# Side-chain changes in a nanobody against a Terrabacteria transcriptional regulator

A surface that mixes charged and hydrophobic side chains poses a chemical problem: a binder must cover the greasy patches without stripping water from polar groups it cannot pair. The site studied here, on a transcriptional regulator from the Terrabacteria group, is such a surface. All structures and binding effects are model predictions, and experiments might show otherwise.

Target sequence: MEKYHMCPKFENAFELLGKRWTGLIIRTLLNGQKRFSDIAEAIPNMSARMLTERFKELEEEGIIIRKVYPETPVRIEYELTEKGLDLQAVMDEIQKWAEKWN

Starting nanobody: QVQLVETGGGLVQPGGSLRLSCTASGFTISDYFMTWYRQAPGKQRELVAVIDDDGTPINYTDSVRGRFTISRDNTKNMVYLQMNSLKPEDTAVYYCNVADSNSWGQGTQVTVSS

Here is the predicted structure of the unmutated complex.
Amino acid sequence: MEKYHMCPKFENAFELLGKRWTGLIIRTLLNGQKRFSDIAEAIPNMSARMLTERFKELEEEGIIIRKVYPETPVRIEYELTEKGLDLQAVMDEIQKWAEKWN
Amino acid sequence: QVQLVETGGGLVQPGGSLRLSCTASGFTISDYFMTWYRQAPGKQRELVAVIDDDGTPINYTDSVRGRFTISRDNTKNMVYLQMNSLKPEDTAVYYCNVADSNSWGQGTQVTVSS
């Protein structure tokens, strides 16, 4: 009872969310950005390689899905899944904390 | 300077094959989805194929499905379009590009004629 034990599910959540750029990428998607170039522009210090790697991780975790529209030029969009949209409340609480203390 | 150069076009008979190449310089294609487009005289440019960053083709226009194959070699910074069973309707200037880009090179002419 005296010792704190980290919840494995909470630990796993932070293995994902604690990676550099991941929170900002999710925030831009929640704001409505859908295209690689738009997300990269919103986070100018993040390299294209890093965004590509984070997108693969988020796809693997079921947070986003990729959609291809055969337009000219082709339109490739990333959308939050139901699992990804549930992070809205998490990001809102982080934002409230950041506004209070920064 | 970011540059994409298309090569490999030419004159071929119906039923023939060509392999187009796209050489990128000034950036590394491995981070990007790559595309091929074509434009026939008097027509709008149309999407032909899309390949993801891992080398998996993710889209083909219906008229080329089963006949054309997009591929990439990230170590050489190149994208390819293998065109088999060519038809006169495939006659066009072919362009490669990074997905989402509106910047176009000169392309390579493919002419399918008997």

Numbering is sequential along each chain, with no antibody scheme applied. Changes always refer to the binder. The starting design has no reliably modelled position on the target, so its residues have no assignable contacts.

## Trial 1: D31→N + F33→Y + N102→D

This trial neutralizes a charge and adds a hydroxyl in CDR1, while making CDR3 more acidic. The predicted result is a loss of affinity. The variant also lacks a settled pose, so contacts cannot explain the decline.

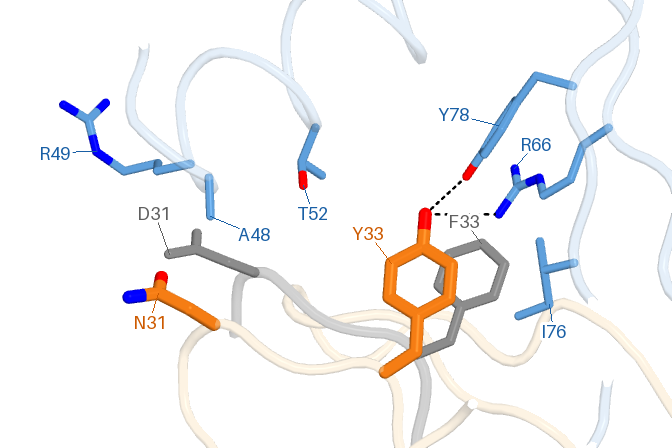
F33→Y and D31→N near target A48, R49, T52, R66, I76 and Y78, with old side chains gray, new ones orange and target residues blue. In every panel, a dashed line is a polar contact in that particular model; the description keeps to bonds found in a majority of the models.

## Trial 2: F33→A + N59→V + N102→M

CDR1 loses an aromatic ring, and amides in CDR2 and CDR3 become hydrophobic. The predicted outcome is no real change in affinity. With neither design placed reliably, this says little about the ring's value.

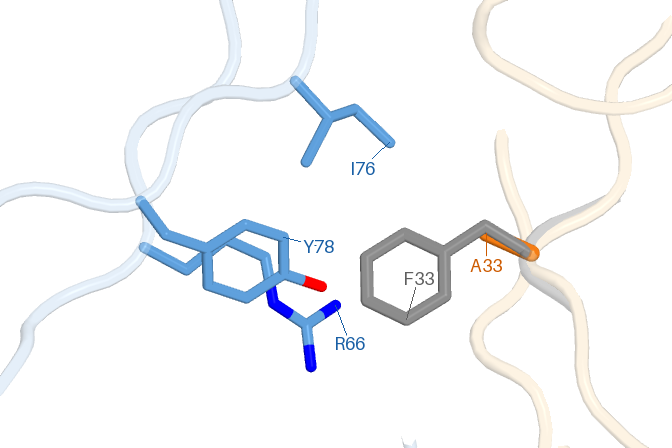
F33→A beside target R66, I76 and Y78.

## Trial 3: S101→R + N102→V

Two polar CDR3 residues give way to a cation and a branched hydrocarbon. Carrying these, the binder is predicted to hold about as well as the starting design. Its placement remains uncertain.

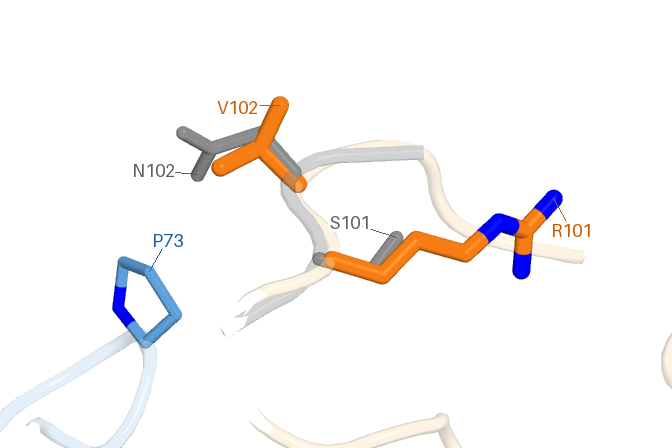
S101→R and N102→V near target P73.

## Trial 4: D31→S + D100→N

CDR1 and CDR3 each give up a negative charge. Once both changes are in the sequence, expected affinity is lower. No dependable interface emerges to show why.

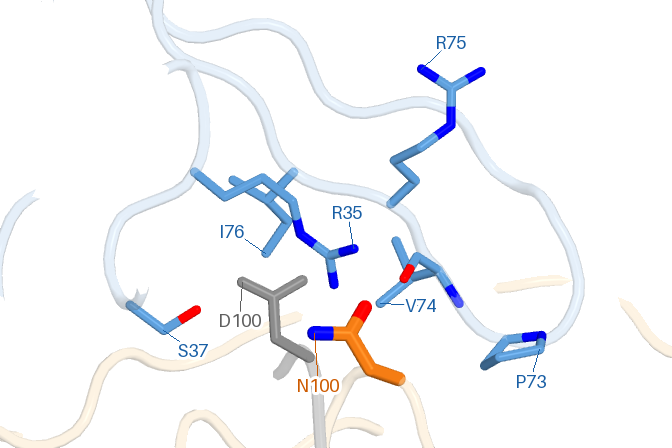
D100→N near target R35, P73, V74 and I76.

## Trial 5: Y32→W + A99→F + N102→I

Hydrophobic bulk is added to CDR1 and CDR3. The modelled grip on the target loosens, and the extra nonpolar surface yields no defined pose.

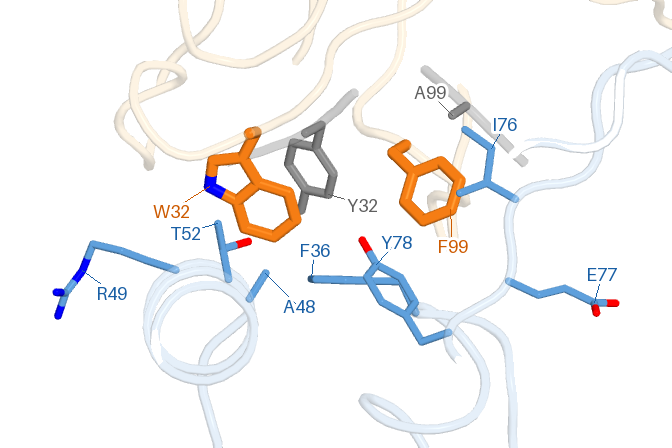
Y32→W and A99→F near target F36, A48, I76 and Y78.

## Trial 6: D52→E + D100→V

An acidic side chain in CDR2 is lengthened, and one in CDR3 becomes hydrophobic. The prediction reads as a loss of affinity, again without contacts to interpret. The starting design remains the best design so far.

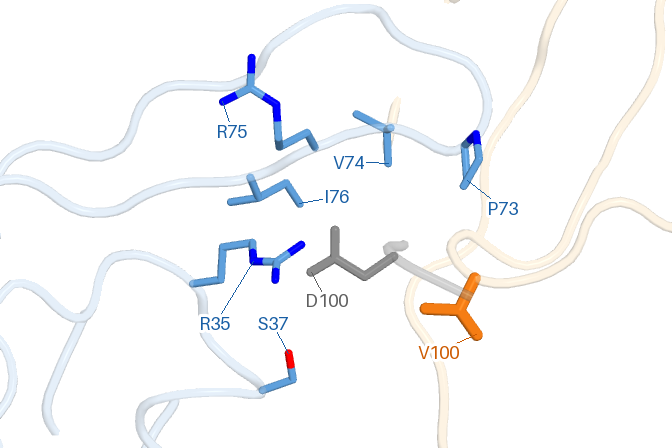
D100→V near target R35, P73, V74 and I76.

## Trial 7: D52→T + D53→N

Neighboring CDR2 aspartates, neither with known contacts, become neutral polar residues. The predicted outcome is a large gain in affinity, and both changes are carried forward.

The binder now adopts a defined pose. Its N53 hydrogen-bonds to the backbone of target A48 and to target T52, while the binder's own T52 makes no lasting contact. An amide can donate hydrogen bonds where a carboxylate only accepts, which may explain the gain. Thinning out the loop's crowded negative charges could also contribute.

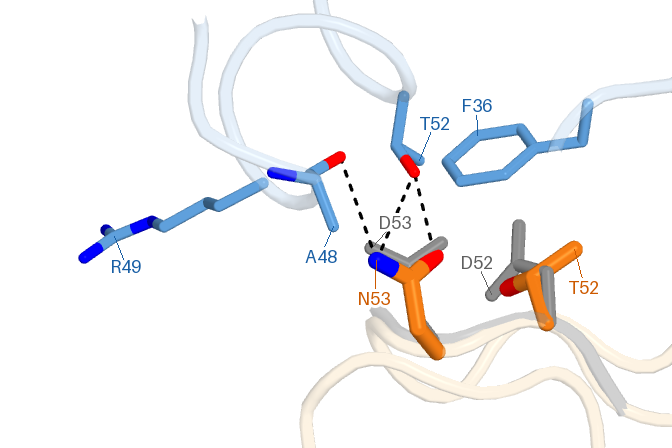
D53→N and D52→T in superimposed designs, with target F36, A48, R49 and T52.

## Trial 8: D54→Y + I58→S + N102→Y

In CDR2, D54 rests against target T52 and forms a salt bridge with target K56, while I58 lies against target R66. In CDR3, N102 touches target P73. Carrying these changes, the binder is predicted to be far weaker than the best design so far. The pose becomes uncertain, plausibly because a charge pair and packing contacts are disturbed together.

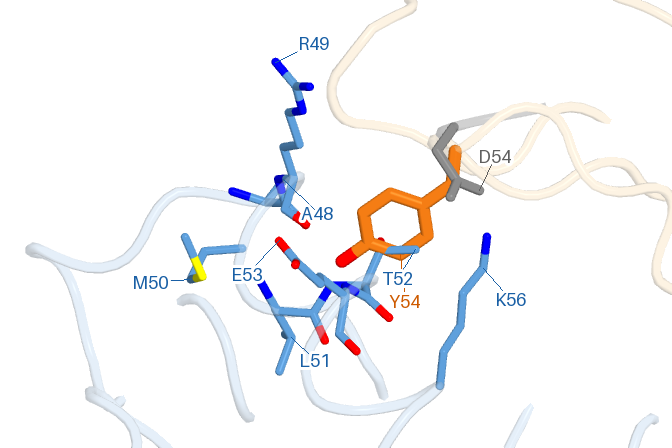
D54→Y in superimposed designs, with target A48, R49, T52 and K56.

## Trial 9: F33→W + I58→D + N102→Q

Binder F33 nestles against target F36 and I76, with I58 on target R66 and N102 on target P73. Once the changes are made, expected affinity is much lower, and no reliable pose remains. Tryptophan may be too large, and aspartate, though opposite in charge to arginine, offers little hydrocarbon to lie along it.

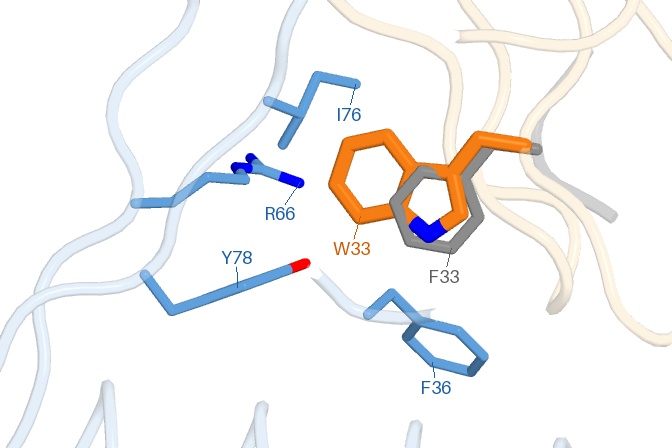
F33→W beside target F36, R66, I76 and Y78.

## Trial 10: F33→Y + D54→S

This trial adds a hydroxyl to the ring that meets target F36 and I76, and removes the carboxylate paired with target K56. The modelled grip loosens sharply, and the binder loses its defined placement. Burying a hydroxyl could be costly, as could leaving the lysine without its acid, and the two effects cannot be separated here.

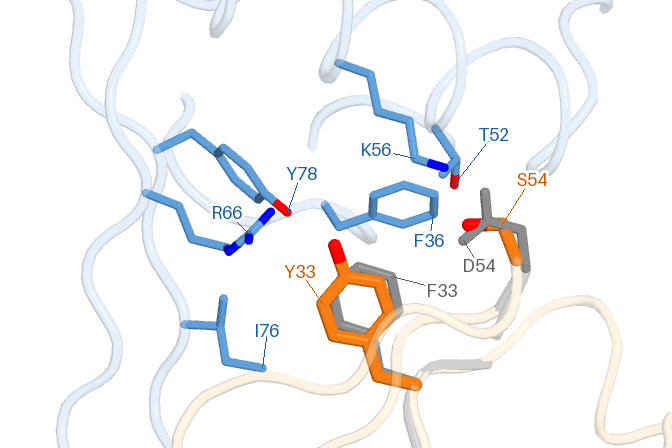
F33→Y and D54→S in superimposed designs, with target F36, T52, K56 and I76.

## Trial 11: F33→W + I58→L

The ring against target F36 and I76 grows, and the side chain against target R66 shifts its branch point. The prediction reads as a large loss of affinity, with no settled pose. Both positions stay hydrophobic, which suggests that shape matters at one or both.

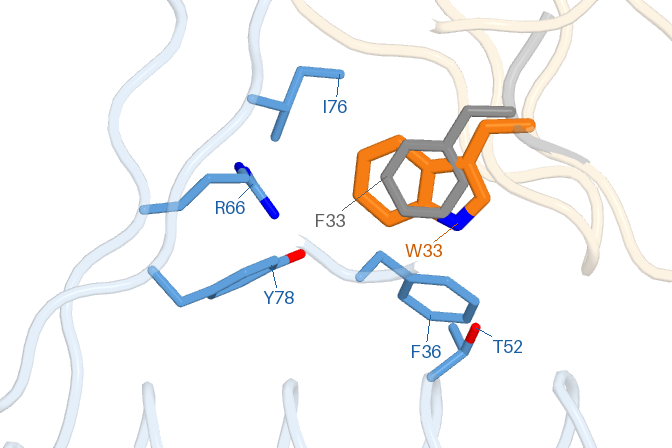
F33→W with target F36, T52, R66, I76 and Y78.

## Trial 12: T28→S + T52→D + D54→S

Binder T28 in CDR1 and T52 in CDR2 have no persistent target contacts, whereas D54 touches target T52 and pairs with target K56. The predicted outcome is a gain in affinity, and all three changes are carried forward.

The restored D52 takes over the salt bridge to target K56, and S54 hydrogen-bonds to the same lysine. S28 still makes no steady contact. Moving the acid probably gives the lysine a better arrangement of partners. Serine at 54 is thus acceptable in this setting, unlike that of trial 10, which lacks D52 and carries Y33. The return of D52 also points to N53 as the likelier source of the gain in trial 7.

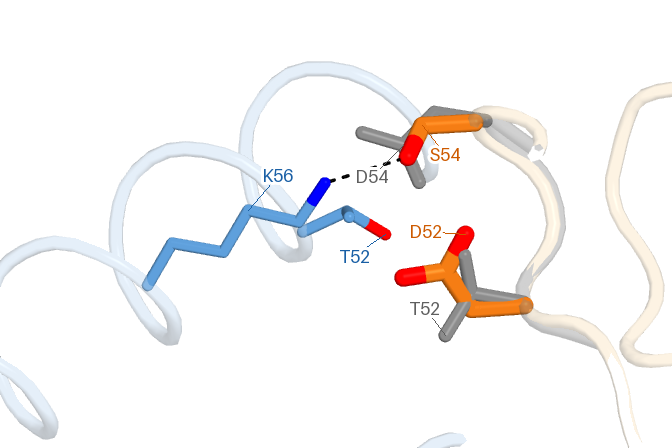
T52→D and D54→S beside target T52 and K56.

## Trial 13: N53→M + I58→Y + N102→M

Binder N53 hydrogen-bonds to target T52 and the A48 backbone, while I58 and N102 lean on target R66 and P73. Carrying the replacements, the binder is predicted to be far weaker than the best design so far. Its pose is no longer dependable. Methionine cannot reproduce the amide's hydrogen bonds, a likely cost, although the other changes may share responsibility.

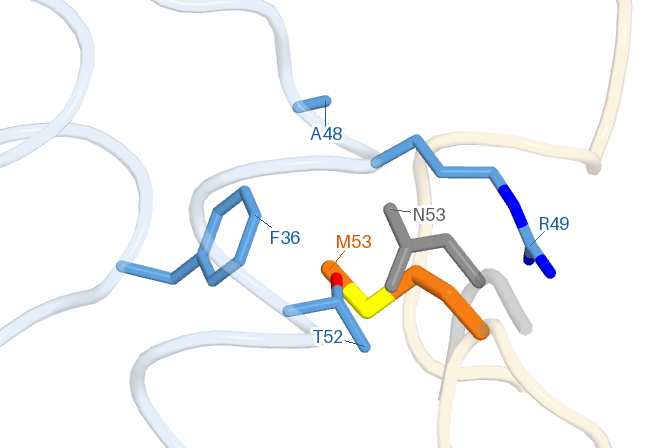
N53→M with target F36, A48, R49 and T52.

## Trial 14: T56→E + D100→L

Binder T56 in CDR2 hydrogen-bonds to target K56, and D100 in CDR3 only grazes target R35, P73 and V74. Once both are replaced, expected affinity falls steeply and the placement becomes unclear. Glutamate may crowd a lysine that already has an acidic partner, or D100 may matter more than its faint contacts suggest.

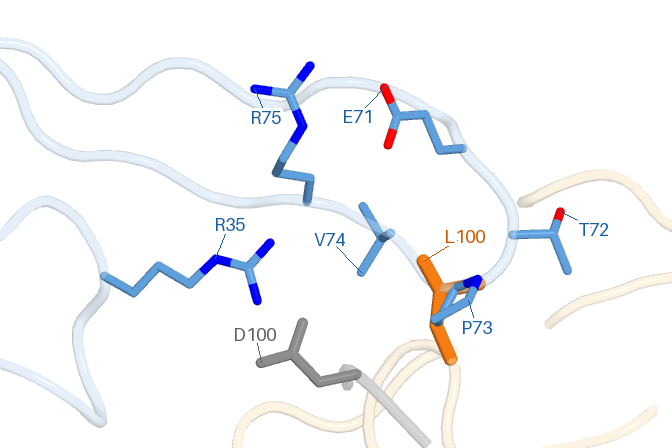
D100→L in superimposed designs, with target R35, T72, P73 and V74.

## Trial 15: F33→L + D52→E + D100→G

Binder F33 sits against target F36 and I76, D52 pairs with target K56, and D100 brushes target R35, P73 and V74. The modelled grip loosens greatly, leaving no trustworthy pose. Leucine may underfill the ring's space, glutamate may overshoot the lysine, and glycine may make CDR3 too flexible.

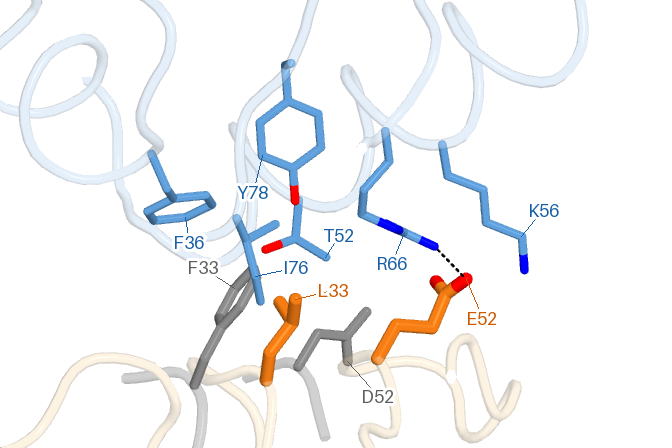
F33→L and D52→E with target F36, T52, K56 and I76.

## Trial 16: F33→I + T56→D

The ring contacting target F36 and I76 becomes aliphatic, and the threonine hydrogen-bonded to target K56 becomes acidic. The prediction reads as a large loss of affinity.

Here a pose survives. Binder I33 reaches target I76 but no longer F36, and D56 lies against target K56 in a salt bridge. Elsewhere, binder N53 loses its hydrogen bond to the target A48 backbone. The added charge pair apparently cannot make up for the lost aromatic contact and backbone bond.

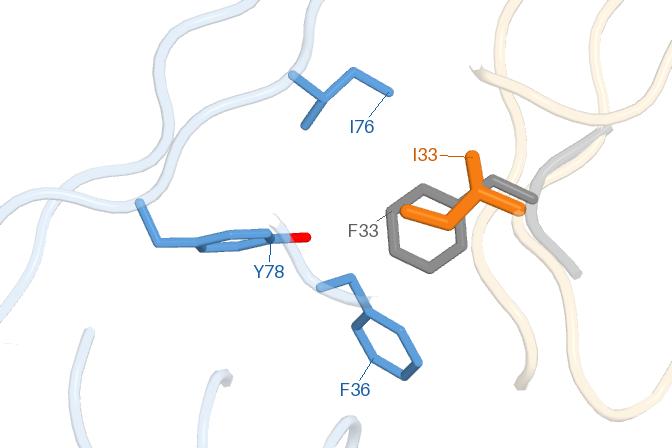
F33→I beside target F36, I76 and Y78.

## What this target asks of a binder

The best design overall comes from trial 12 and differs from the start by T28→S + D53→N + D54→S. It is predicted to bind far better than the start, through a confidently modelled interface.

Final nanobody: QVQLVETGGGLVQPGGSLRLSCTASGFSISDYFMTWYRQAPGKQRELVAVIDNSGTPINYTDSVRGRFTISRDNTKNMVYLQMNSLKPEDTAVYYCNVADSNSWGQGTQVTVSS

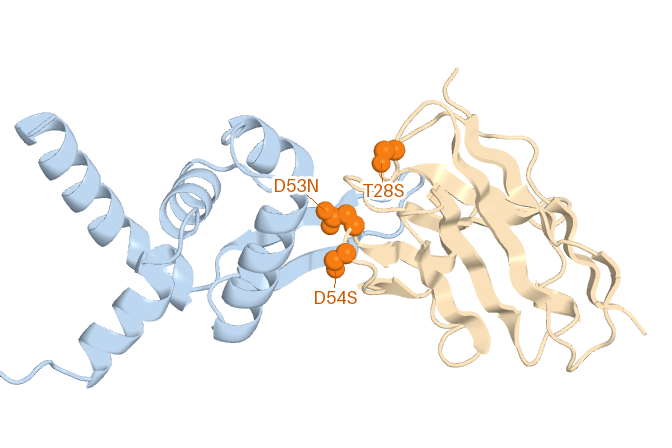
The final complex, with the target pale blue, the binder pale orange and side chains that differ from the start as orange spheres.

The predictions favor a short-chained, polar CDR2 facing the helical part of the site. An amide at binder position 53 suits target T52 and the A48 backbone. Target K56 is best served by an aspartate at 52, supported by hydroxyl groups at binder positions 54 and 56.

Around this, the models favor phenylalanine at binder position 33 against target F36 and I76, and isoleucine at 58 against target R66. Binder D31, N59 and N102 add packing against target A48, V68 and P73, respectively. The unchanged framework holds a target loop: Y37 and W104 rest on target T72, R45 forms a backbone hydrogen bond to it, L47 covers target P70 and V74, and Y37 hydrogen-bonds to the V74 backbone.

The predictions disfavor resizing binder F33, replacing I58 or D100, making position 53 hydrophobic, lengthening D52 or adding an acid at 56. Each of these is tested only alongside other changes, so the warnings are firmer for the combinations than for any single position.